# Changing a nanobody against a BLUF domain-containing protein

The target is a BLUF domain-containing protein from Puniceibacterium.

Target sequence: MSHLRLIYASRPFGFDPGTLNGVLLDSRRCNLRDDITGALITRADLFLQLLEGPPDKVNAAYDRIRRDDRHIEIRELVRRDADTRLFAGWAMRDDPARSWLWSREELAAGALDTASESEVEAVFVRVWREALN

Starting nanobody, numbered sequentially along the chain: DVQLVESGGGLVQAGGSLGLSCAASGTLTNINEMGWYRQAPGKQREMVATSIGGSRTIYADSAKGRFTISRDNAKNTVYLQMNSLKPEDTAVYYCNYLLFSDGGRLLDYWGQGTQVTVSS

Computed backbone of the complex, before any changes:
Amino acid sequence: MSHLRLIYASRPFGFDPGTLNGVLLDSRRCNLRDDITGALITRADLFLQLLEGPPDKVNAAYDRIRRDDRHIEIRELVRRDADTRLFAGWAMRDDPARSWLWSREELAAGALDTASESEVEAVFVRVWREALN
Amino acid sequence: DVQLVESGGGLVQAGGSLGLSCAASGTLTNINEMGWYRQAPGKQREMVATSIGGSRTIYADSAKGRFTISRDNAKNTVYLQMNSLKPEDTAVYYCNYLLFSDGGRLLDYWGQGTQVTVSS
């Protein structure tokens, strides 16, 4: 059975440990219910999230995410079918942004407007590879 | 079937330089990452440098300032220029390509490795 892989970016509205913990708790609860797995990369100016699971459940989750007032400027970056999950076993893995990710200056200059789907997916592949080490 | 072939390894004196290259047989598209790893005897394989999405690079702390990764997408080839080599750089160096198949599955290709030996 194929899964939907969806990656979006957004800008956190207020970034502190309590807000992040609340986002993670809500995400993990809903994802366990809906057979969704993924990862959330976090930085004060960026949420970058991968969701994988049943297409109808991932789409419903994304609709809820788009209505969530804990972030703004939500934009979809990748939407594709996937035979396997990159983050199987994780209701939502949380990962602080690494130094090699797009800088604030790069994002302000429109880096996400020019990034290919392959480049966006490569970010999560690198996170996955680093987590295994 | 895809094969990765490394070249450029060898024996060099400390302070010297070597250039490694890795070419893929066949046609590969949508390559997410091309990188170099190394494994010294008795140690785990570690990342040395990798090119993500064609424009971003990551270096291990031990490689920063001395090693430069570059890639030629038209030839599906990745290069590693190693300068100021130290005996601690002695290892088998492997290239690694990562890409998603049409079905969204991650495909992980490794070369056979090339020996780099740095004498003191």

All structures and binding effects described here are computed rather than measured.

## Design 1: Gly53 to Ala

Gly53, in the binder's CDR2, grazes target Glu119 and Ala122. In terms of predicted binding, changing it to Ala is neither a gain nor a loss relative to the starting design. The new methyl group rests against target Glu119, apparently adding too little to matter. Gly53 stays.

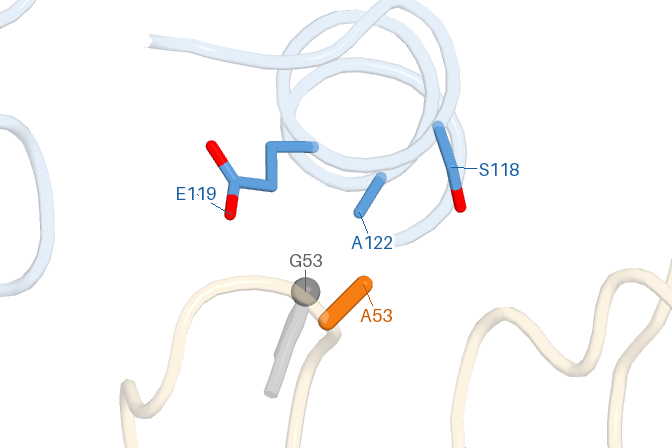
Gly53 to Ala beside target Ser118, Glu119 and Ala122, with the old residue in gray, the new one in orange and the target in blue. Dashes in these pictures mark polar contacts in a single prediction; only those that persist from model to model count as bonds in the text.

## Design 2: Asn32 to Leu

Asn32, in CDR1, hydrogen-bonds to the side chain and backbone of target Ser118 and lies against target Ala122. From what the model says, changing it to Leu likely enhances binding, and this becomes the best design so far.

Leu32 gives up the hydrogen bonds and settles against Glu121, Ala122 and Val125 on a target helix. Elsewhere, binder Glu33 gains a salt bridge to target Arg129 and binder Leu106 reaches target Leu86, while binder Ile52 leaves target Ala122. Covering the nonpolar alanine and valine is probably worth more than hydrogen bonds for which water can compete.

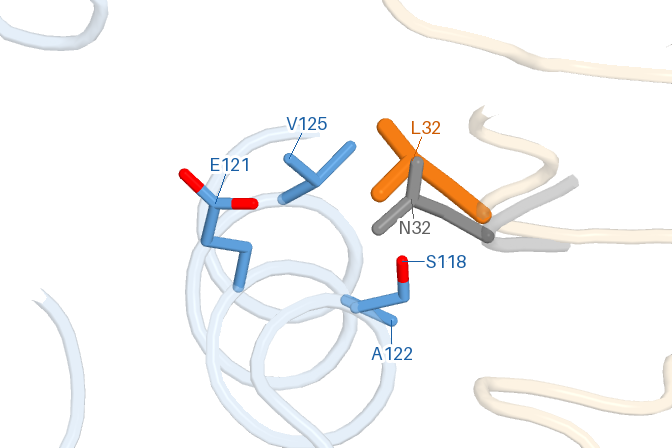
Asn32 to Leu with target Ser118, Glu121, Ala122 and Val125.

## Design 3: Gly53 to Ala

With Leu32 in place, binder Gly53 still only skims target Glu119 and Ala122, and it changes again to Ala. The predicted hold on the target is neither tighter nor looser. Ala53 now meets target Ser118 as well as Glu119, but a methyl group presumably gains little against these polar residues. The change is dropped.

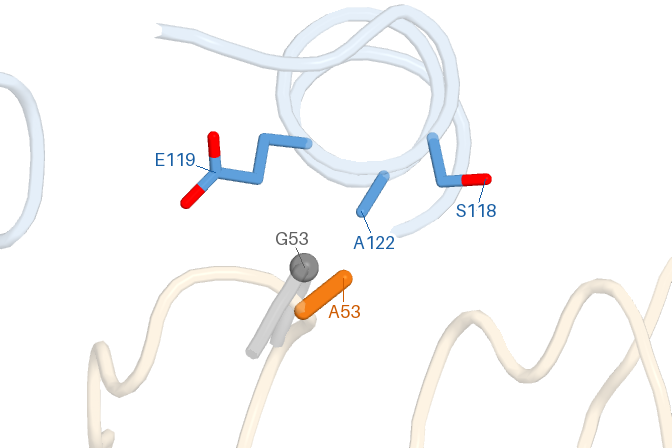
Gly53 to Ala near target Ser118, Glu119 and Ala122.

## Design 4: Leu32 to Phe

Binder Leu32, which covers target Glu121, Ala122 and Val125, changes to Phe. This variant shows greatly reduced predicted binding compared with the best design so far. It cannot be placed reliably on the target, so its contacts are unknown. The rigid ring may be too bulky for a space that accommodates leucine, and Leu32 stays.

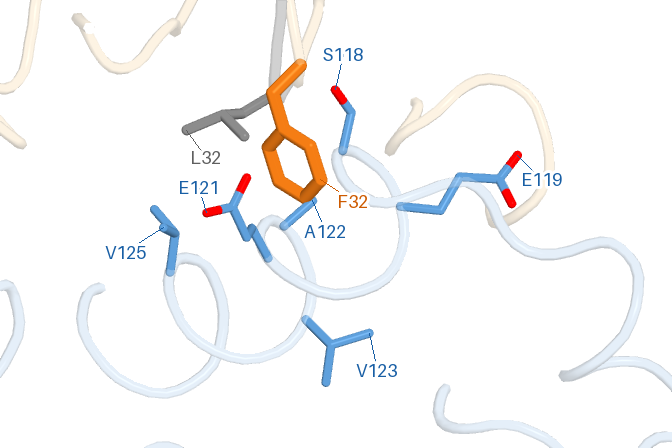
Leu32 to Phe, overlaid on the earlier design's pose, with target residues including Glu121, Ala122 and Val125.

## Design 5: Thr50 to Asn

Thr50, in CDR2, makes only glancing contact with target Arg126. In terms of computed binding, changing it to Asn leaves the binder level with the best design so far. Asn50 is just as marginal a neighbor of the arginine, which suggests that neither polar side chain contributes much. Thr50 is retained.

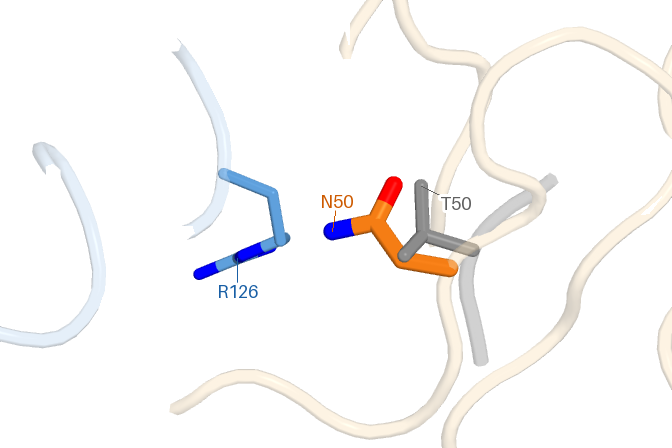
Thr50 to Asn beside target Arg126.

## Design 6: Leu106 to Trp

Leu106, in CDR3, makes nonpolar contact with target Leu86 and Val125. The model indicates that changing it to Trp likely diminishes binding severely. No dependable arrangement of the complex emerges, so contacts cannot explain the loss. One possibility is that the much larger indole ring does not fit between the target's loop and helix. Leu106 remains.

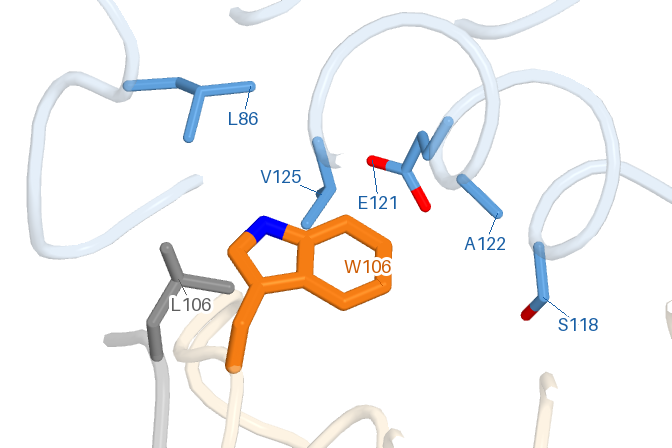
Leu106 to Trp with target Leu86, Ser118, Glu121, Ala122 and Val125.

## Design 7: Asn30 to Glu and Gly53 to Ala

Asn30, in CDR1, has no lasting target contact and changes to Glu, while binder Gly53, at the edge of target Glu119 and Ala122, changes to Ala. The predicted hold is tighter, and both changes carry forward.

Glu30 forms a salt bridge with Arg80 on a target strand and nestles against target Ser118, to which it hydrogen-bonds. It also comes near the like charge of target Glu121, which binder Leu32 no longer touches. Ala53 meets target Glu119, and binder Ile52 regains target Ala122. Because Ala53 alone makes no difference in Design 3, Glu30 probably supplies the gain, its new polar bonds outweighing any repulsion.

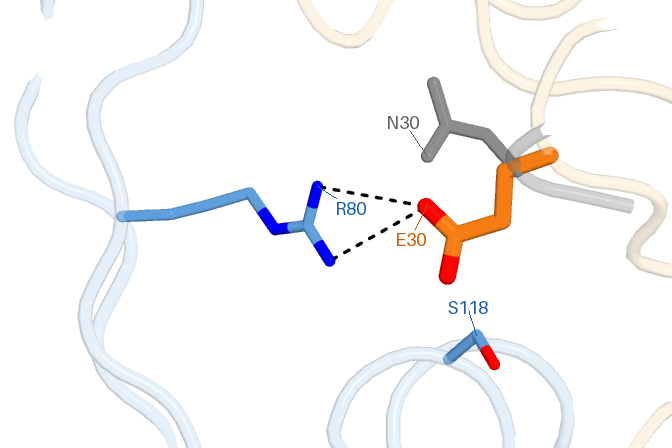
Asn30 to Glu with target Arg80 and Ser118.

## Design 8: Ile52 to Val, Leu98 to Asp and Gly104 to Arg

In CDR2, Ile52 lies against target Ala122 and Arg126. In CDR3, Leu98 rests on target Arg129, and Gly104 brushes target Arg5 and Thr84. The variant with Val52, Asp98 and Arg104 shows sharply reduced predicted binding and is discarded.

Its position on the target is too uncertain to reveal contacts. The shorter side chains may sacrifice nonpolar contact, and Arg104 may repel target Arg5 or strain the loop, but no single change can be blamed.

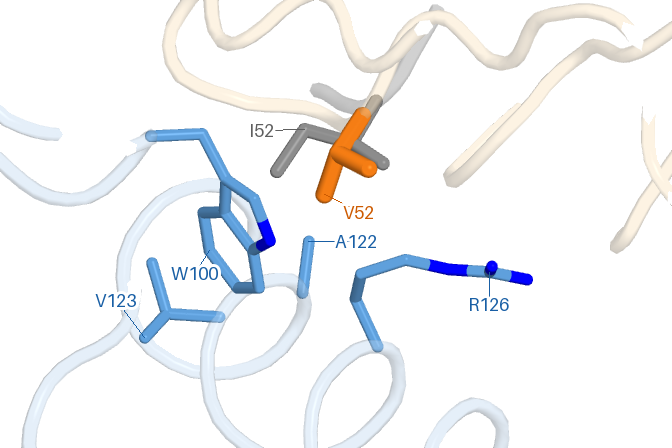
Ile52 to Val, overlaid on the earlier design's pose, with target Trp100, Ala122, Val123 and Arg126.

## Design 9: Leu98 to Met

Binder Leu98 sits against target Arg129. In terms of predicted binding, changing it to Met is neither an advance nor a setback. Met98 keeps that contact and reaches target Val125, while binder Tyr37 gains a hydrogen bond to target Arg129 and binder Leu106 meets target Trp128. The cost of ordering a flexible methionine may offset these additions. Leu98 stays.

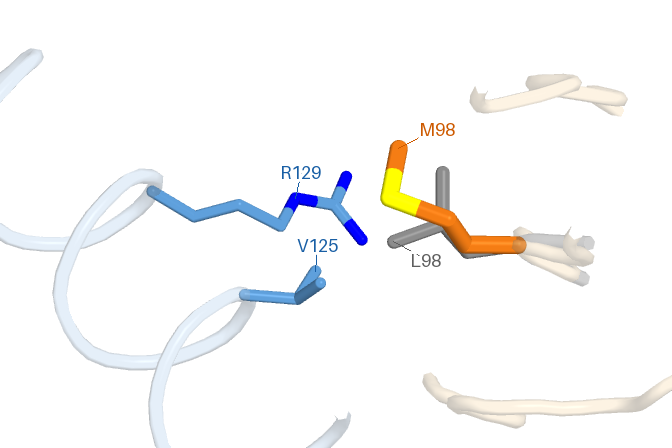
Leu98 to Met with target Val125 and Arg129.

## Design 10: Asn96 to Trp and Gly103 to Gln

In CDR3, Asn96 hydrogen-bonds to target Arg129, and Gly103 bonds backbone to backbone with target Asp83. According to the model, changing them to Trp and Gln, respectively, likely diminishes binding. Neither is kept.

Gln103 preserves the backbone hydrogen bond and adds contact with target Asp83. Trp96 leans on target Arg129 without hydrogen-bonding to it, and that arginine loses its salt bridge with binder Asp108 and its contact with binder Leu98. Target Arg126 also trades its hydrogen bond with binder Tyr37 for one with Thr50. Crowding by the tryptophan is a plausible cause, although the changes are not tested separately.

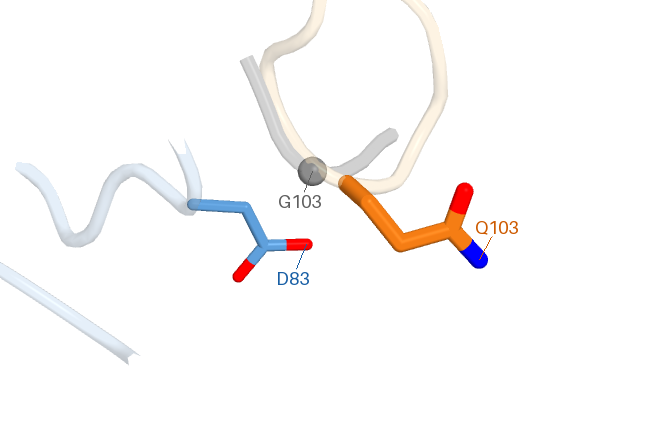
Gly103 to Gln beside target Asp83.

## Design 11: Leu32 to Ser, Ile52 to Val and Leu106 to Tyr

In the best design so far, Leu32 touches target Ser118 and Ala122, Ile52 touches target Ala122 and Arg126, and Leu106 touches target Leu86 and Val125. They change to Ser, Val and Tyr, respectively. The computed hold is far looser, and none carries forward.

The binder shifts on the target. Ser32 scarcely reaches the former partners of Leu32, Val52 moves to target Glu119, and Tyr106 lies against target Glu121 and Val125, hydrogen-bonding to the glutamate. Binder Gln44, Met47 and Leu98 find new contacts, but Glu30 loses its links to target Arg80 and Ser118. Altering these aliphatic side chains together probably removes the fit that seats the binder on the helix.

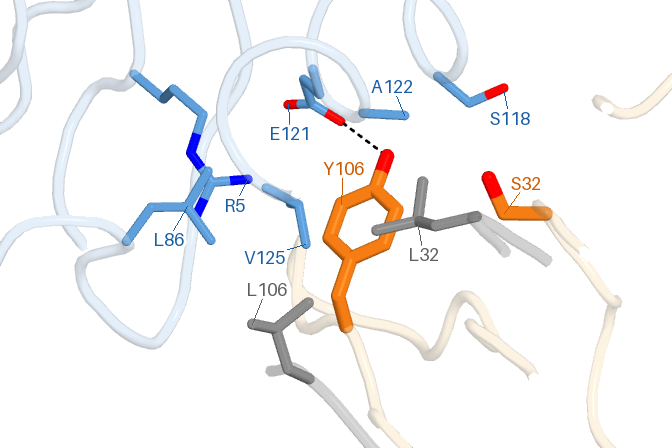
Leu106 to Tyr and Leu32 to Ser with target Arg5, Leu86, Ser118, Glu121, Ala122 and Val125.

## Design 12: Ser55 to Gly

Ser55, in CDR2, makes no consistent contact with the target. The Gly variant shows improved predicted binding and becomes the best design so far. Gly55 has no regular partner either, so contacts do not explain the gain. Glycine permits backbone angles that are unfavorable for serine and may let CDR2 turn with less strain.

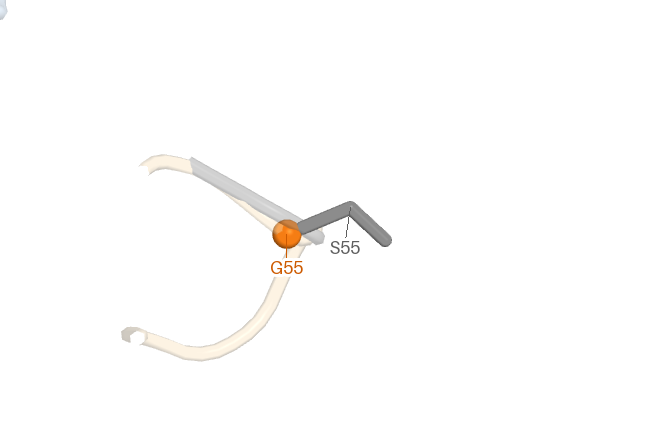
Ser55 to Gly, with no target residue near enough to be drawn.

## Design 13: Glu33 to Asp and Arg56 to Glu

Glu33, in CDR1, forms salt bridges with target Arg126 and Arg129. Arg56, in CDR2, pairs with target Glu106, hydrogen-bonds to the backbone of target Trp100 and lies against target Trp102. In terms of predicted binding, changing them to Asp33 and Glu56 is a large step backward, and both original residues stay.

The model offers no trustworthy placement for this variant. Aspartate may be too short to reach the arginines, and Glu56 would put a negative charge near target Glu106. Either or both could be responsible.

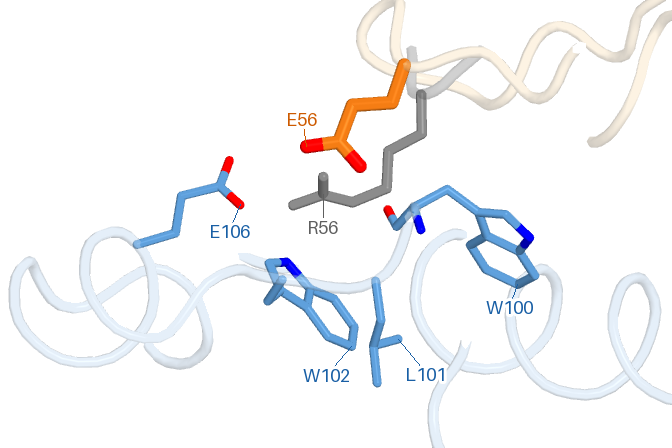
Arg56 to Glu, overlaid on the earlier design's pose, with target Trp100, Leu101, Trp102 and Glu106.

## Design 14: Leu98 to Met

Binder Leu98, still against target Arg129, changes to Met with Gly55 now present. From what the model says, this likely has no effect on binding. Met98 touches the same arginine, which gains a hydrogen bond with binder Tyr37, while binder Phe100 loses contact with target Leu86. Leucine and methionine appear interchangeable here, and Leu98 is retained.

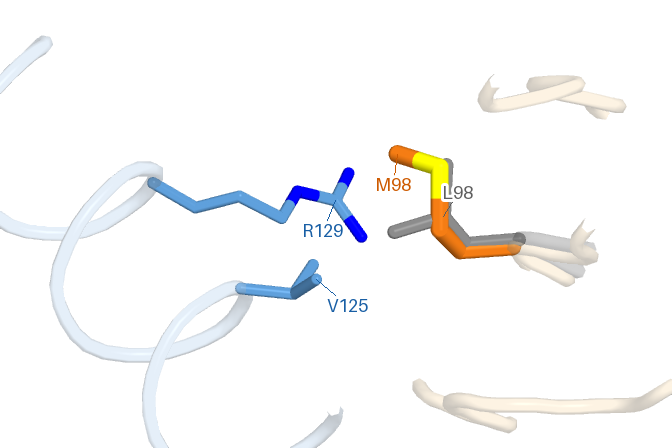
Leu98 to Met near target Val125 and Arg129.

## Design 15: Ile52 to Met, Leu98 to Asp and Leu106 to Phe

Binder Ile52 now touches target Ala122, Val123 and Arg126, while Leu98 meets target Arg129 and Leu106 meets target Leu86 and Val125. They change to Met, Asp and Phe, respectively. The predicted hold is looser, so the design is set aside.

Met52 adds contact with target Trp100, Asp98 forms a salt bridge with target Arg129, and Phe106 exchanges target Leu86 for Trp128. Among other adjustments, binder Phe100 moves from target Leu86 to Arg5. These contacts do not clearly explain the loss. Removing water from Asp98 may cost more than its salt bridge returns, since binder Glu33 and Asp108 already pair with that arginine, or the ring at binder position 106 may fit less well than leucine.

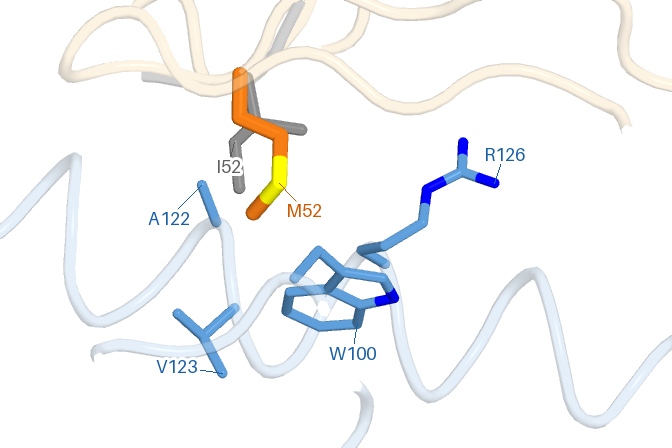
Ile52 to Met with target Trp100, Ala122, Val123 and Arg126.

## Design 16: Met34 to Lys, Ile52 to Leu and Leu98 to Met

Met34, in CDR1, has no persistent target contact. Binder Ile52 lies against target Ala122, Val123 and Arg126, and Leu98 against target Arg129. The variant with Lys34, Leu52 and Met98 shows improved predicted binding, and all three changes are kept.

Lys34 also lacks a regular target partner. Leu52 touches target Trp100 and Arg126, and Met98 stays on target Arg129, which again hydrogen-bonds to binder Tyr37. Binder Phe100 moves from target Leu86 to Arg5, and binder Thr50 withdraws from target Arg126. Since Met98 alone is neutral, the gain probably involves the differently branched Leu52, an indirect effect of Lys34, or the combination.

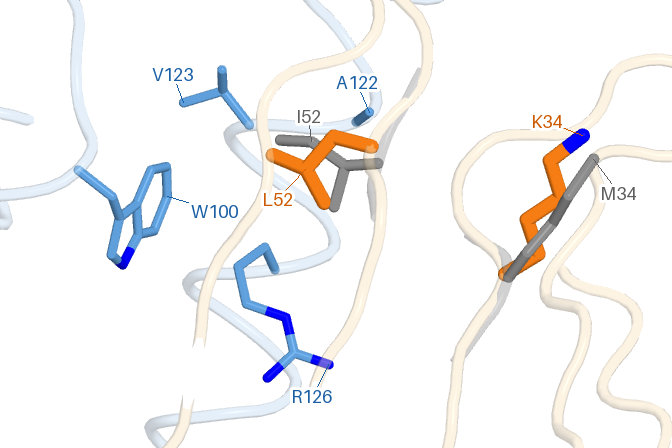
Ile52 to Leu and Met34 to Lys with target Trp100, Ala122, Val123 and Arg126.

## What this target wants from a binder

Design 16 is the best overall, with a confidently modelled interface and far better predicted binding than the start. It carries Asn30 to Glu, Asn32 to Leu, Met34 to Lys, Ile52 to Leu, Gly53 to Ala, Ser55 to Gly and Leu98 to Met.

Final sequence: DVQLVESGGGLVQAGGSLGLSCAASGTLTEILEKGWYRQAPGKQREMVATSLAGGRTIYADSAKGRFTISRDNAKNTVYLQMNSLKPEDTAVYYCNYMLFSDGGRLLDYWGQGTQVTVSS

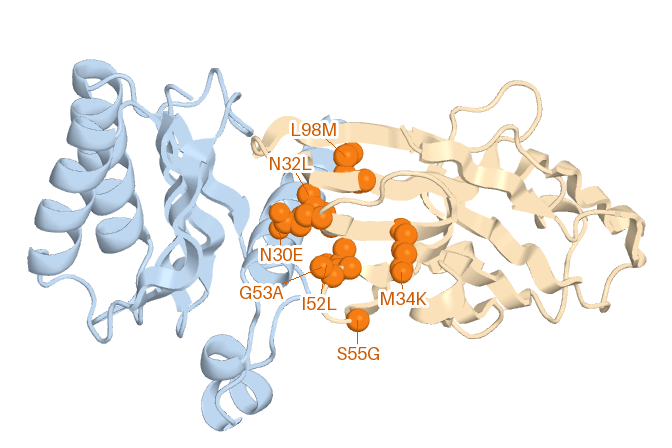
The final complex, with the target in pale blue, the binder in pale orange and side chains that differ from the start as orange spheres.

The predictions favor medium-sized nonpolar side chains along the target helix that carries Ser118 to Arg129. Binder Leu32 covers target Ala122 and Val125, and binder Leu106 meets target Leu86, Val125 and Trp128. Binder Leu52 and Ile58 lie against target Trp100 and Arg126, while either Leu or Met at binder position 98 suits target Arg129.

Around these contacts, the predictions favor complementary charges and hydrogen bonds. Binder Glu33, Tyr37, Asn96 and Asp108 engage the helix's arginines. Binder Glu30 pairs with target Arg80, binder Arg56 with target Glu106, and binder Arg105 with target Asp83, whose backbone also bonds to binder Gly103. Glycine is favored at binder position 55 despite having no regular target contact.

The clearest things to avoid, by these predictions, are Phe at binder position 32 and Trp at 106. Designs with Ser32, Asp33, Val52, Glu56, Trp96, Asp98, Gln103, Arg104, Phe106 or Tyr106 also fare worse, though each of these appears only alongside other changes and remains a suspect rather than an established cause.